Side-chain substitutions in a nanobody against bacterial thioredoxin

The target, a bacterial thioredoxin: MSFITTYCSHCFTRNRLPVTHIDTSAKCGRCKALLFSQTPCLGKADNFDTLINSDIPVVVDFWASWCGPCQQFAPVFHEVAHELEPRMRFVKVDTEQQSTIAARYAIRSIPTLMVFKQGKLVNQINGSLPKSMFKQWLEQFMDV

The starting binder, a nanobody (VHH): EVQLVESGGGLVQAGGSLRLSCVASGITISGDYLAWYRQPPGNERDWVATIYGGGTYYADSVKGRFTVSRDNAKNTLYLQMNSLEPEDTATYYCWDLDNQIWGQGTLVTVSS

The predicted pose of the binder on its target:
Amino acid sequence: MSFITTYCSHCFTRNRLPVTHIDTSAKCGRCKALLFSQTPCLGKADNFDTLINSDIPVVVDFWASWCGPCQQFAPVFHEVAHELEPRMRFVKVDTEQQSTIAARYAIRSIPTLMVFKQGKLVNQINGSLPKSMFKQWLEQFMDV
Amino acid sequence: EVQLVESGGGLVQAGGSLRLSCVASGITISGDYLAWYRQPPGNERDWVATIYGGGTYYADSVKGRFTVSRDNAKNTLYLQMNSLEPEDTATYYCWDLDNQIWGQGTLVTVSS
């Protein structure tokens, strides 16, 4: 039986579960909340490494509140999170509040989308995408 | 049970003003991210204004003319629109990030 490890949407505790139990009803073993909230998590200095160190692929939206294109994309990112989690995990990083993270990944333009698996950056796009193209781009990383 | 309802739209002449309201029911608009978007006829949805983290932010096309605000006691988000131009014609929607819901929209038509 194959197992995966990923974070809890509520308490960020790492959970190990069989691939057959990856669904929207799964509960965190520690806090008992739903493991997958189907909403993006806020990436911060104290949790970012935990968030990206997931066997389920994680897409990160690097954004800022003053960024018009970021604001234009925000509803699409949230809609897709609702539709695709837990096949993907969704994280937002406010580059104005999380400058250390933005510097680590050399974020020079926003929005920037990055996909991580097991802590490793596996793909990125500088910019945003229409909803259908965003979903199509993410599908190439989903095999769980 | 859970919804956002926009109101205050209508027909107004260029240079005029309107105040839009977005009233929440079944939920509380107490979150950190509340926004207005608009969809002009035959076009894609455009960002208008956001309340986030105690600040307000505006698209360049509306800056200085529009003001977003909230009244938590009335569970309501507002958009004050001044110096309206025909290009502001659109259906205006409110969006609550924390509850992941949209309102149904209210139509604003600005005539020359």

The site spanned the target's helical residues Gly68, Gln71, Gln72, Ala74, Pro75 and His78, strand residues Trp63 and Asp94, and loop residues Thr39, Ser65 and Trp66. Numbering runs sequentially along each chain and follows no antibody scheme. All structures and binding outcomes here were computed, and none came from an assay.

The binder's framework met the helical part through Tyr37, Arg45, Trp47 and Trp102. Its CDR1 and CDR2 loops reached Trp63, Ser65, Trp66, Gln71 and Asp94, while CDR3 covered Thr39, Ala74, Pro75 and His78. Each mutant was built on and compared with the best design so far, called the reference.

1. Phenylalanine in place of Leu97, in the binder's CDR3, was a large predicted loss for binding. Leucine had rested against the target's His78, whereas the mutant could not be placed on the target with confidence. A larger, rigid ring may have been hard to accommodate there, although no reliable contacts were available to show it.

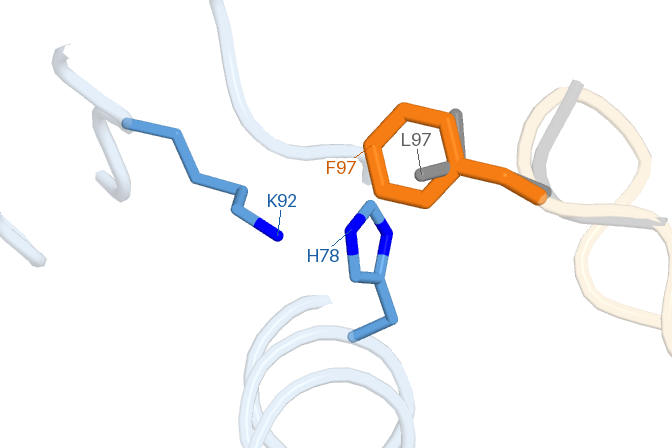
Phenylalanine (orange) in place of Leu97 (gray), laid onto the earlier design's pose, with target residues His78 and Lys92 in blue. Each close-up shows one of several predicted models, with close polar atoms joined by dashes; the text counts only contacts that most of the models share.

2. With aspartate in place of Tyr57, in CDR2, the binder was predicted to bind worse. Tyrosine had hydrogen-bonded to the target's Ser65 and lain against Ser65 and Trp66. Aspartate offers much less surface, but the mutant's placement was too uncertain to establish a cause.

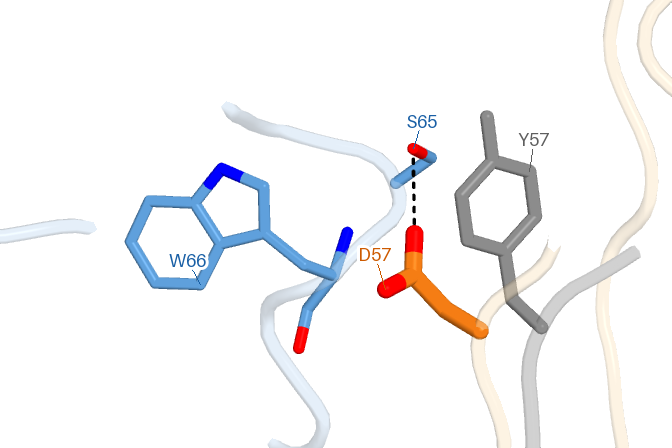
Aspartate in place of Tyr57, with the target's Ser65 and Trp66.

3. When the binder took on glycine in place of Gln100, in CDR3, its predicted engagement with the target was greatly enhanced. Glutamine had leaned on the target's Thr39, while glycine only grazed His78. New contacts did not explain the gain; removing the side chain may have relieved crowding or let the loop bend more easily. This mutant became the reference.

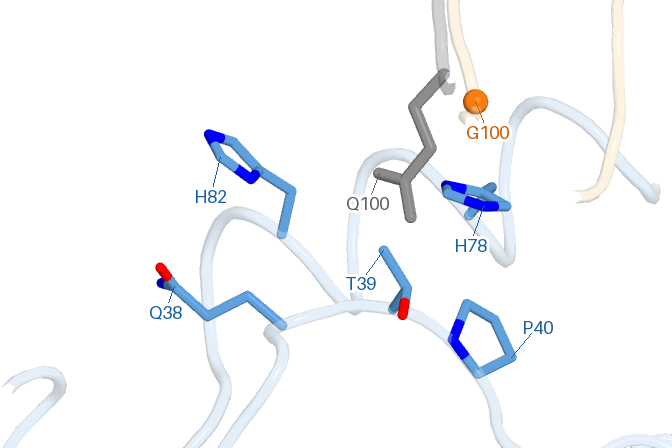
Glycine in place of Gln100, with the target's Gln38, Thr39, Pro40, His78 and His82.

4. Proline in place of Tyr57 was a large loss for computed binding. It still touched the target's Trp66 but gave up Ser65. The binder's Tyr33 left Gln71 for hydrogen bonds to the target's Asp94 and Gln97, and contact with the target's Trp63 was lost by Tyr52 and gained by Leu97. Proline restricts the backbone, which may have driven this rearrangement.

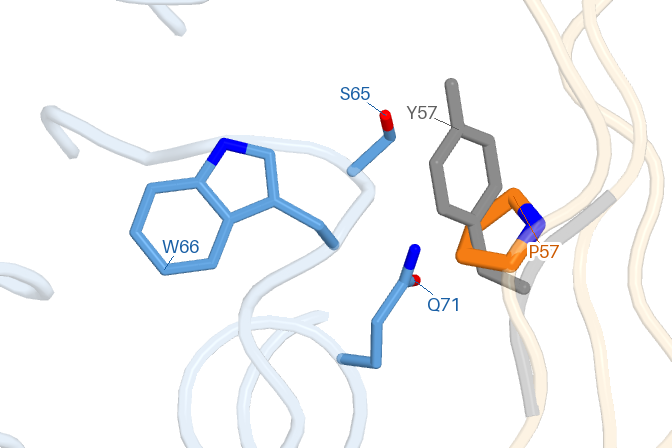
Proline in place of Tyr57, with the target's Ser65, Trp66 and Gln71.

5. With leucine in place of Tyr52, in CDR2, the binder was expected to bind far worse. Tyrosine had fitted against the target's Trp63, Ser65 and Asp94 and hydrogen-bonded to Asp94. Leucine merely brushed Trp63 and Ser65, and its nonpolar side chain probably suited this partly polar patch poorly.

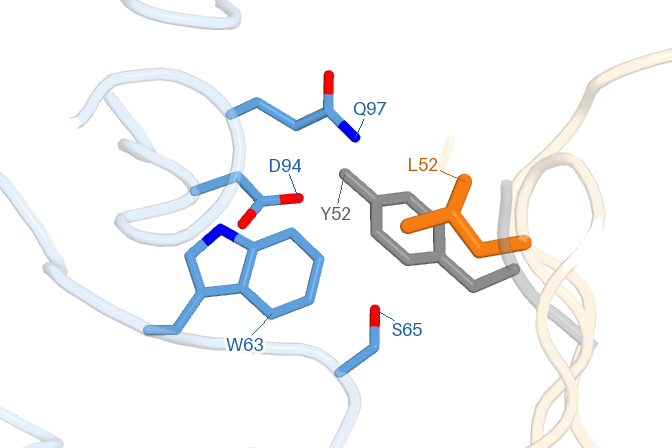
Leucine in place of Tyr52, with the target's Trp63, Ser65, Asp94 and Gln97.

6. When the binder took on valine in place of Tyr33, in CDR1, its modelled engagement was severely impaired. Tyrosine had touched the target's Trp63 and Gln71, with a hydrogen bond to the latter; valine reached only Trp63. The binder's Tyr52 also lost Trp63 and Asp94, suggesting that Tyr33 helped to position it.

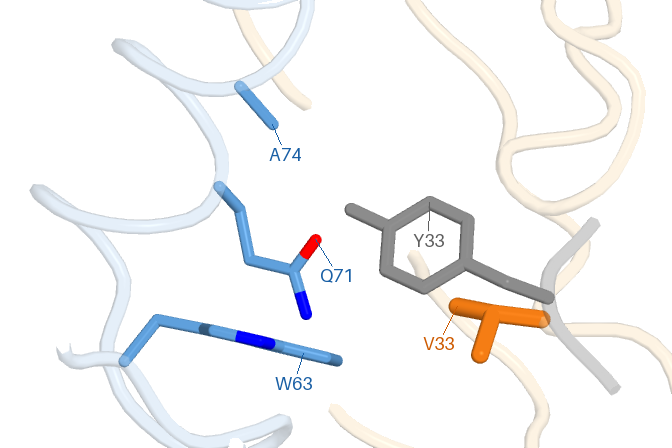
Valine in place of Tyr33, with the target's Trp63, Gln71 and Ala74.

7. Glutamate in place of Tyr33 was a predicted loss for binding. It too kept the target's Trp63 and lost Gln71, while the binder's Tyr52 came away from Ser65 and Asp94. Polarity alone evidently could not replace a ring that held a hydroxyl within reach of Gln71.

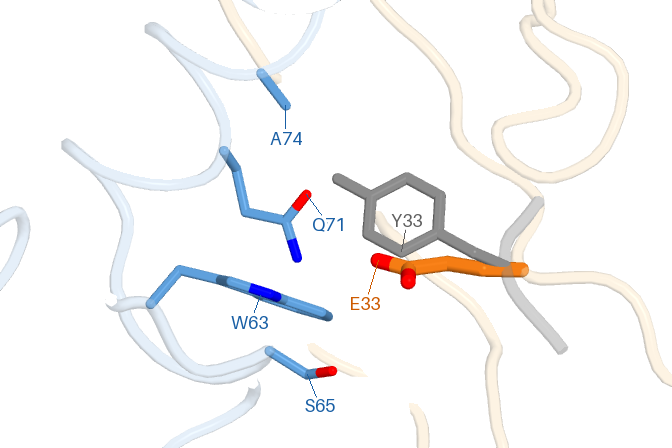
Glutamate in place of Tyr33, with the target's Trp63, Ser65, Gln71 and Ala74.

8. With isoleucine in place of Tyr52, the binder was predicted to bind far worse. Tyrosine's contacts with the target's Trp63, Ser65 and Asp94 shrank to a faint touch on Ser65. The binder's Tyr57 also lost its hydrogen bond to Ser65, and Tyr33 sat less closely against Gln71. Like leucine, isoleucine had no polar group to offer this patch.

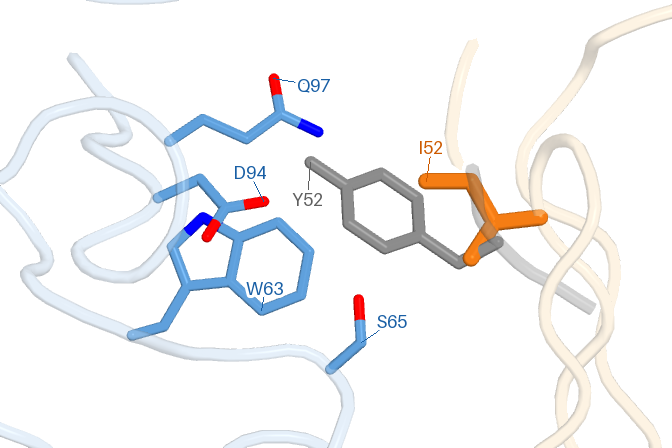
Isoleucine in place of Tyr52, with the target's Trp63, Ser65, Asp94 and Gln97.

9. When the binder took on valine in place of Tyr57, its expected engagement was greatly impaired. Valine kept the target's Trp66 but lost Ser65. The binder's Tyr52 gained a hydrogen bond to Ser65 while losing Trp63, and Tyr33 switched from Gln71 to Asp94. The resemblance to proline suggested that a compact, nonpolar residue here unsettled the surrounding interface.

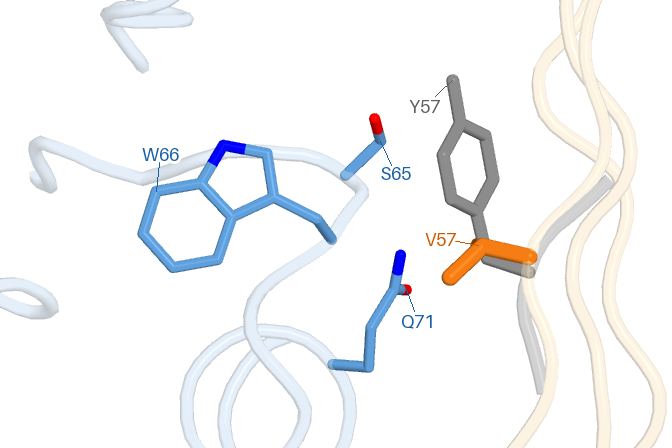
Valine in place of Tyr57, with the target's Ser65, Trp66 and Gln71.

10. Valine in place of Thr50, in CDR2, was a large loss for predicted binding. Threonine had sat against the target's Gln71 and hydrogen-bonded to it, whereas valine only skimmed Ser65 and Gln71. The two side chains have nearly the same shape, so the missing hydroxyl was the likely cause.

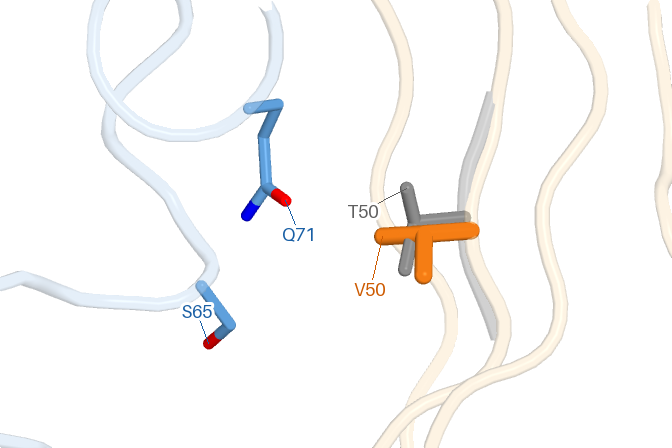
Valine in place of Thr50, with the target's Ser65 and Gln71.

11. With phenylalanine in place of Tyr52, the binder was computed to bind far worse. The ring still lay against the target's Trp63 and Ser65, but all contact with Asp94 was gone. Because the substitution removed only the hydroxyl, it implied that aromatic packing was insufficient without a polar group.

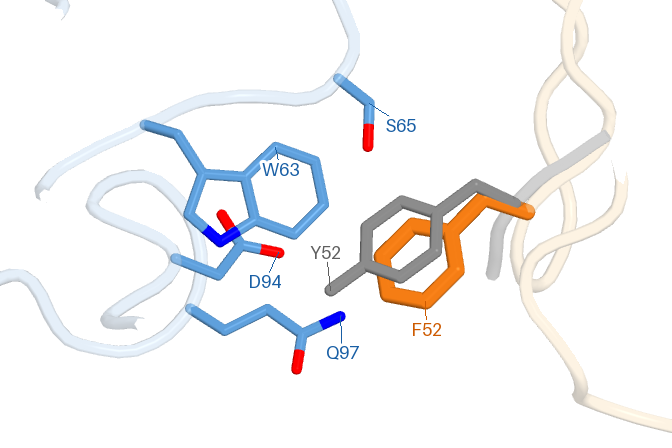
Phenylalanine in place of Tyr52, with the target's Trp63, Ser65, Asp94 and Gln97.

12. When the binder took on glycine in place of Leu97, its predicted engagement was enhanced. In the current reference, leucine touched the target's Lys92 and made a backbone hydrogen bond to His78. Glycine kept that bond and shed the Lys92 contact. Taken with the phenylalanine result, this suggested that the backbone did the useful work and bulk was a hindrance. The mutant, carrying Gly97 and Gly100, became the reference.

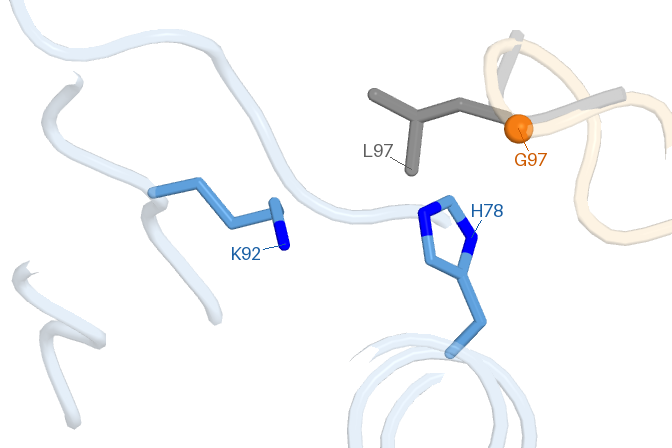
Glycine in place of Leu97, with the target's His78 and Lys92.

13. Glutamate in place of Trp95, in CDR3, was a large predicted loss for binding. Tryptophan had covered the target's Ala74, Pro75 and His78, and no dependable binding arrangement emerged for the mutant. A smaller, charged side chain was presumably a poor match for this largely nonpolar surface.

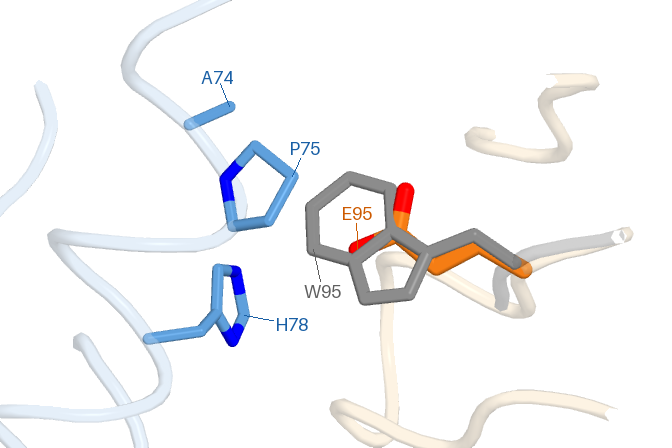
Glutamate in place of Trp95, laid onto the earlier design's pose, with the target's Ala74, Pro75 and His78.

14. With asparagine in place of Tyr52, the binder was predicted to bind about equally well, and the reference was kept. Asparagine gave up the target's Trp63 and Asp94 but hydrogen-bonded to Ser65, while the binder's Tyr57 lost its own bond to that serine. Position 52 thus seemed to need a hydrogen-bonding side chain more than a ring or Asp94 specifically, though the nonpolar substitutions had been tried on an earlier reference.

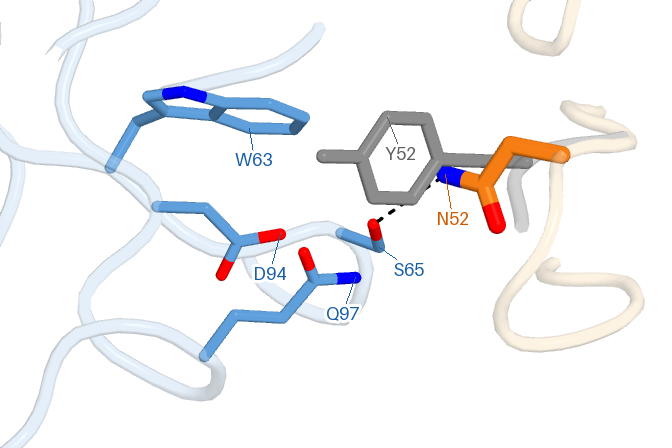
Asparagine in place of Tyr52, with the target's Trp63, Ser65, Asp94 and Gln97.

15. When the binder took on arginine in place of Tyr57, its modelled engagement was essentially preserved. Arginine reproduced the hydrogen bond to the target's Ser65 and the contacts with Ser65 and Trp66, and added a salt bridge to the target's Glu96. That bridge brought no evident benefit, perhaps because pairing charges costs them some hydration, and the substitution was not carried forward.

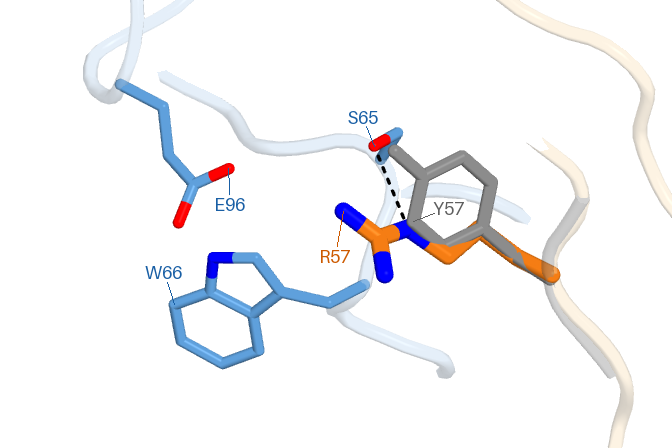
Arginine in place of Tyr57, with the target's Ser65, Trp66 and Glu96.

16. Glutamate in place of Tyr57 was roughly binding-neutral in the prediction, leaving the reference unchanged. It stayed against the target's Ser65 and Trp66 without tyrosine's hydrogen bond to Ser65. That bond therefore appeared dispensable, and either sign of charge seemed acceptable.

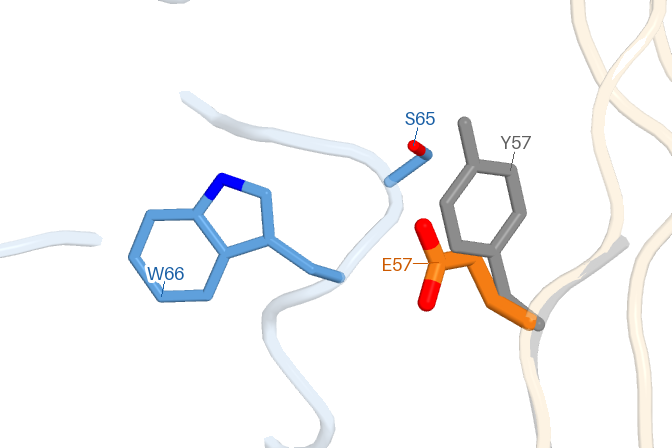
Glutamate in place of Tyr57, with the target's Ser65 and Trp66.

17. With tyrosine in place of Trp95, the binder was expected to bind far worse. Tyrosine retained the target's Pro75 but lost Ala74 and His78. Aromatic character alone was apparently not enough, and spanning this surface seemed to take tryptophan's broader double ring.

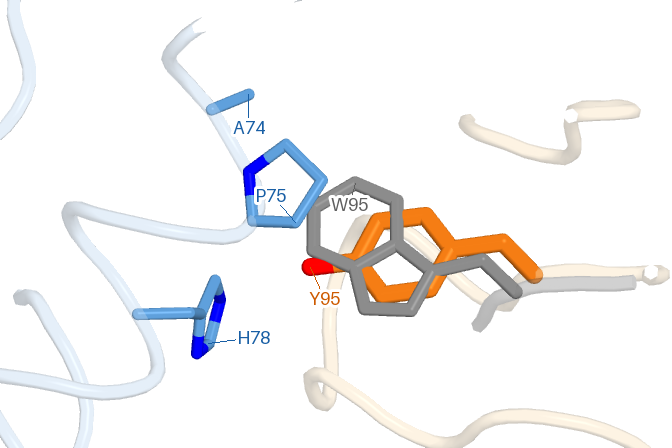
Tyrosine in place of Trp95, with the target's Ala74, Pro75 and His78.

18. When the binder took on aspartate in place of Tyr57, now alongside Gly97 and Gly100, its predicted engagement was about preserved, and the reference stood. Like tyrosine, aspartate hydrogen-bonded to the target's Ser65 and touched Ser65 and Trp66. The same substitution had been a predicted loss in the starting design, so the altered CDR3 may have made the interface more forgiving.

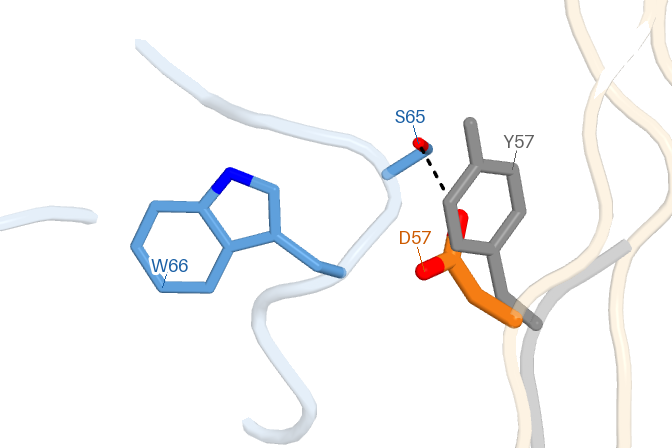
Aspartate in place of Tyr57, with the target's Ser65 and Trp66.

The best design overall was mutant 12, with glycine in place of both Leu97 and Gln100. It had a confidently modelled interface and was predicted to bind far better than the starting nanobody.

Its sequence: EVQLVESGGGLVQAGGSLRLSCVASGITISGDYLAWYRQPPGNERDWVATIYGGGTYYADSVKGRFTVSRDNAKNTLYLQMNSLEPEDTATYYCWDGDNGIWGQGTLVTVSS

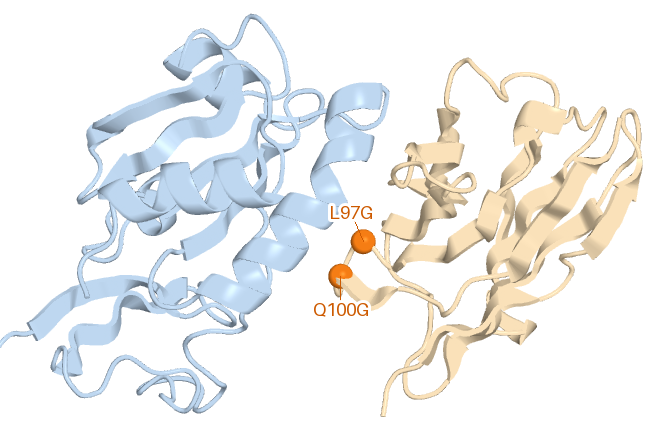
The final complex, with the target in pale blue, the binder in pale orange and the positions that differ from the start as orange spheres.

Against this target, the predictions favored tryptophan at binder position 95 to cover Ala74, Pro75 and His78, and the hydroxyl-bearing Tyr33 and Thr50 to engage the target's Gln71. The framework's Tyr37, Arg45, Trp47 and Trp102 also stayed on the helical surface, but were never varied. Binder position 52 favored a hydrogen-bonding side chain, either tyrosine reaching the target's Asp94 or asparagine reaching Ser65. Position 57 accepted tyrosine, arginine, glutamate or aspartate against the target's Ser65 and Trp66 once both CDR3 glycines were present.

Near the target's His78, the predictions favored minimal bulk, with glycine at binder positions 97 and 100 and a backbone hydrogen bond from position 97. They argued against a large ring at 97, smaller replacements for Trp95 or Tyr33, purely nonpolar side chains at 50 or 52, and proline or valine at 57.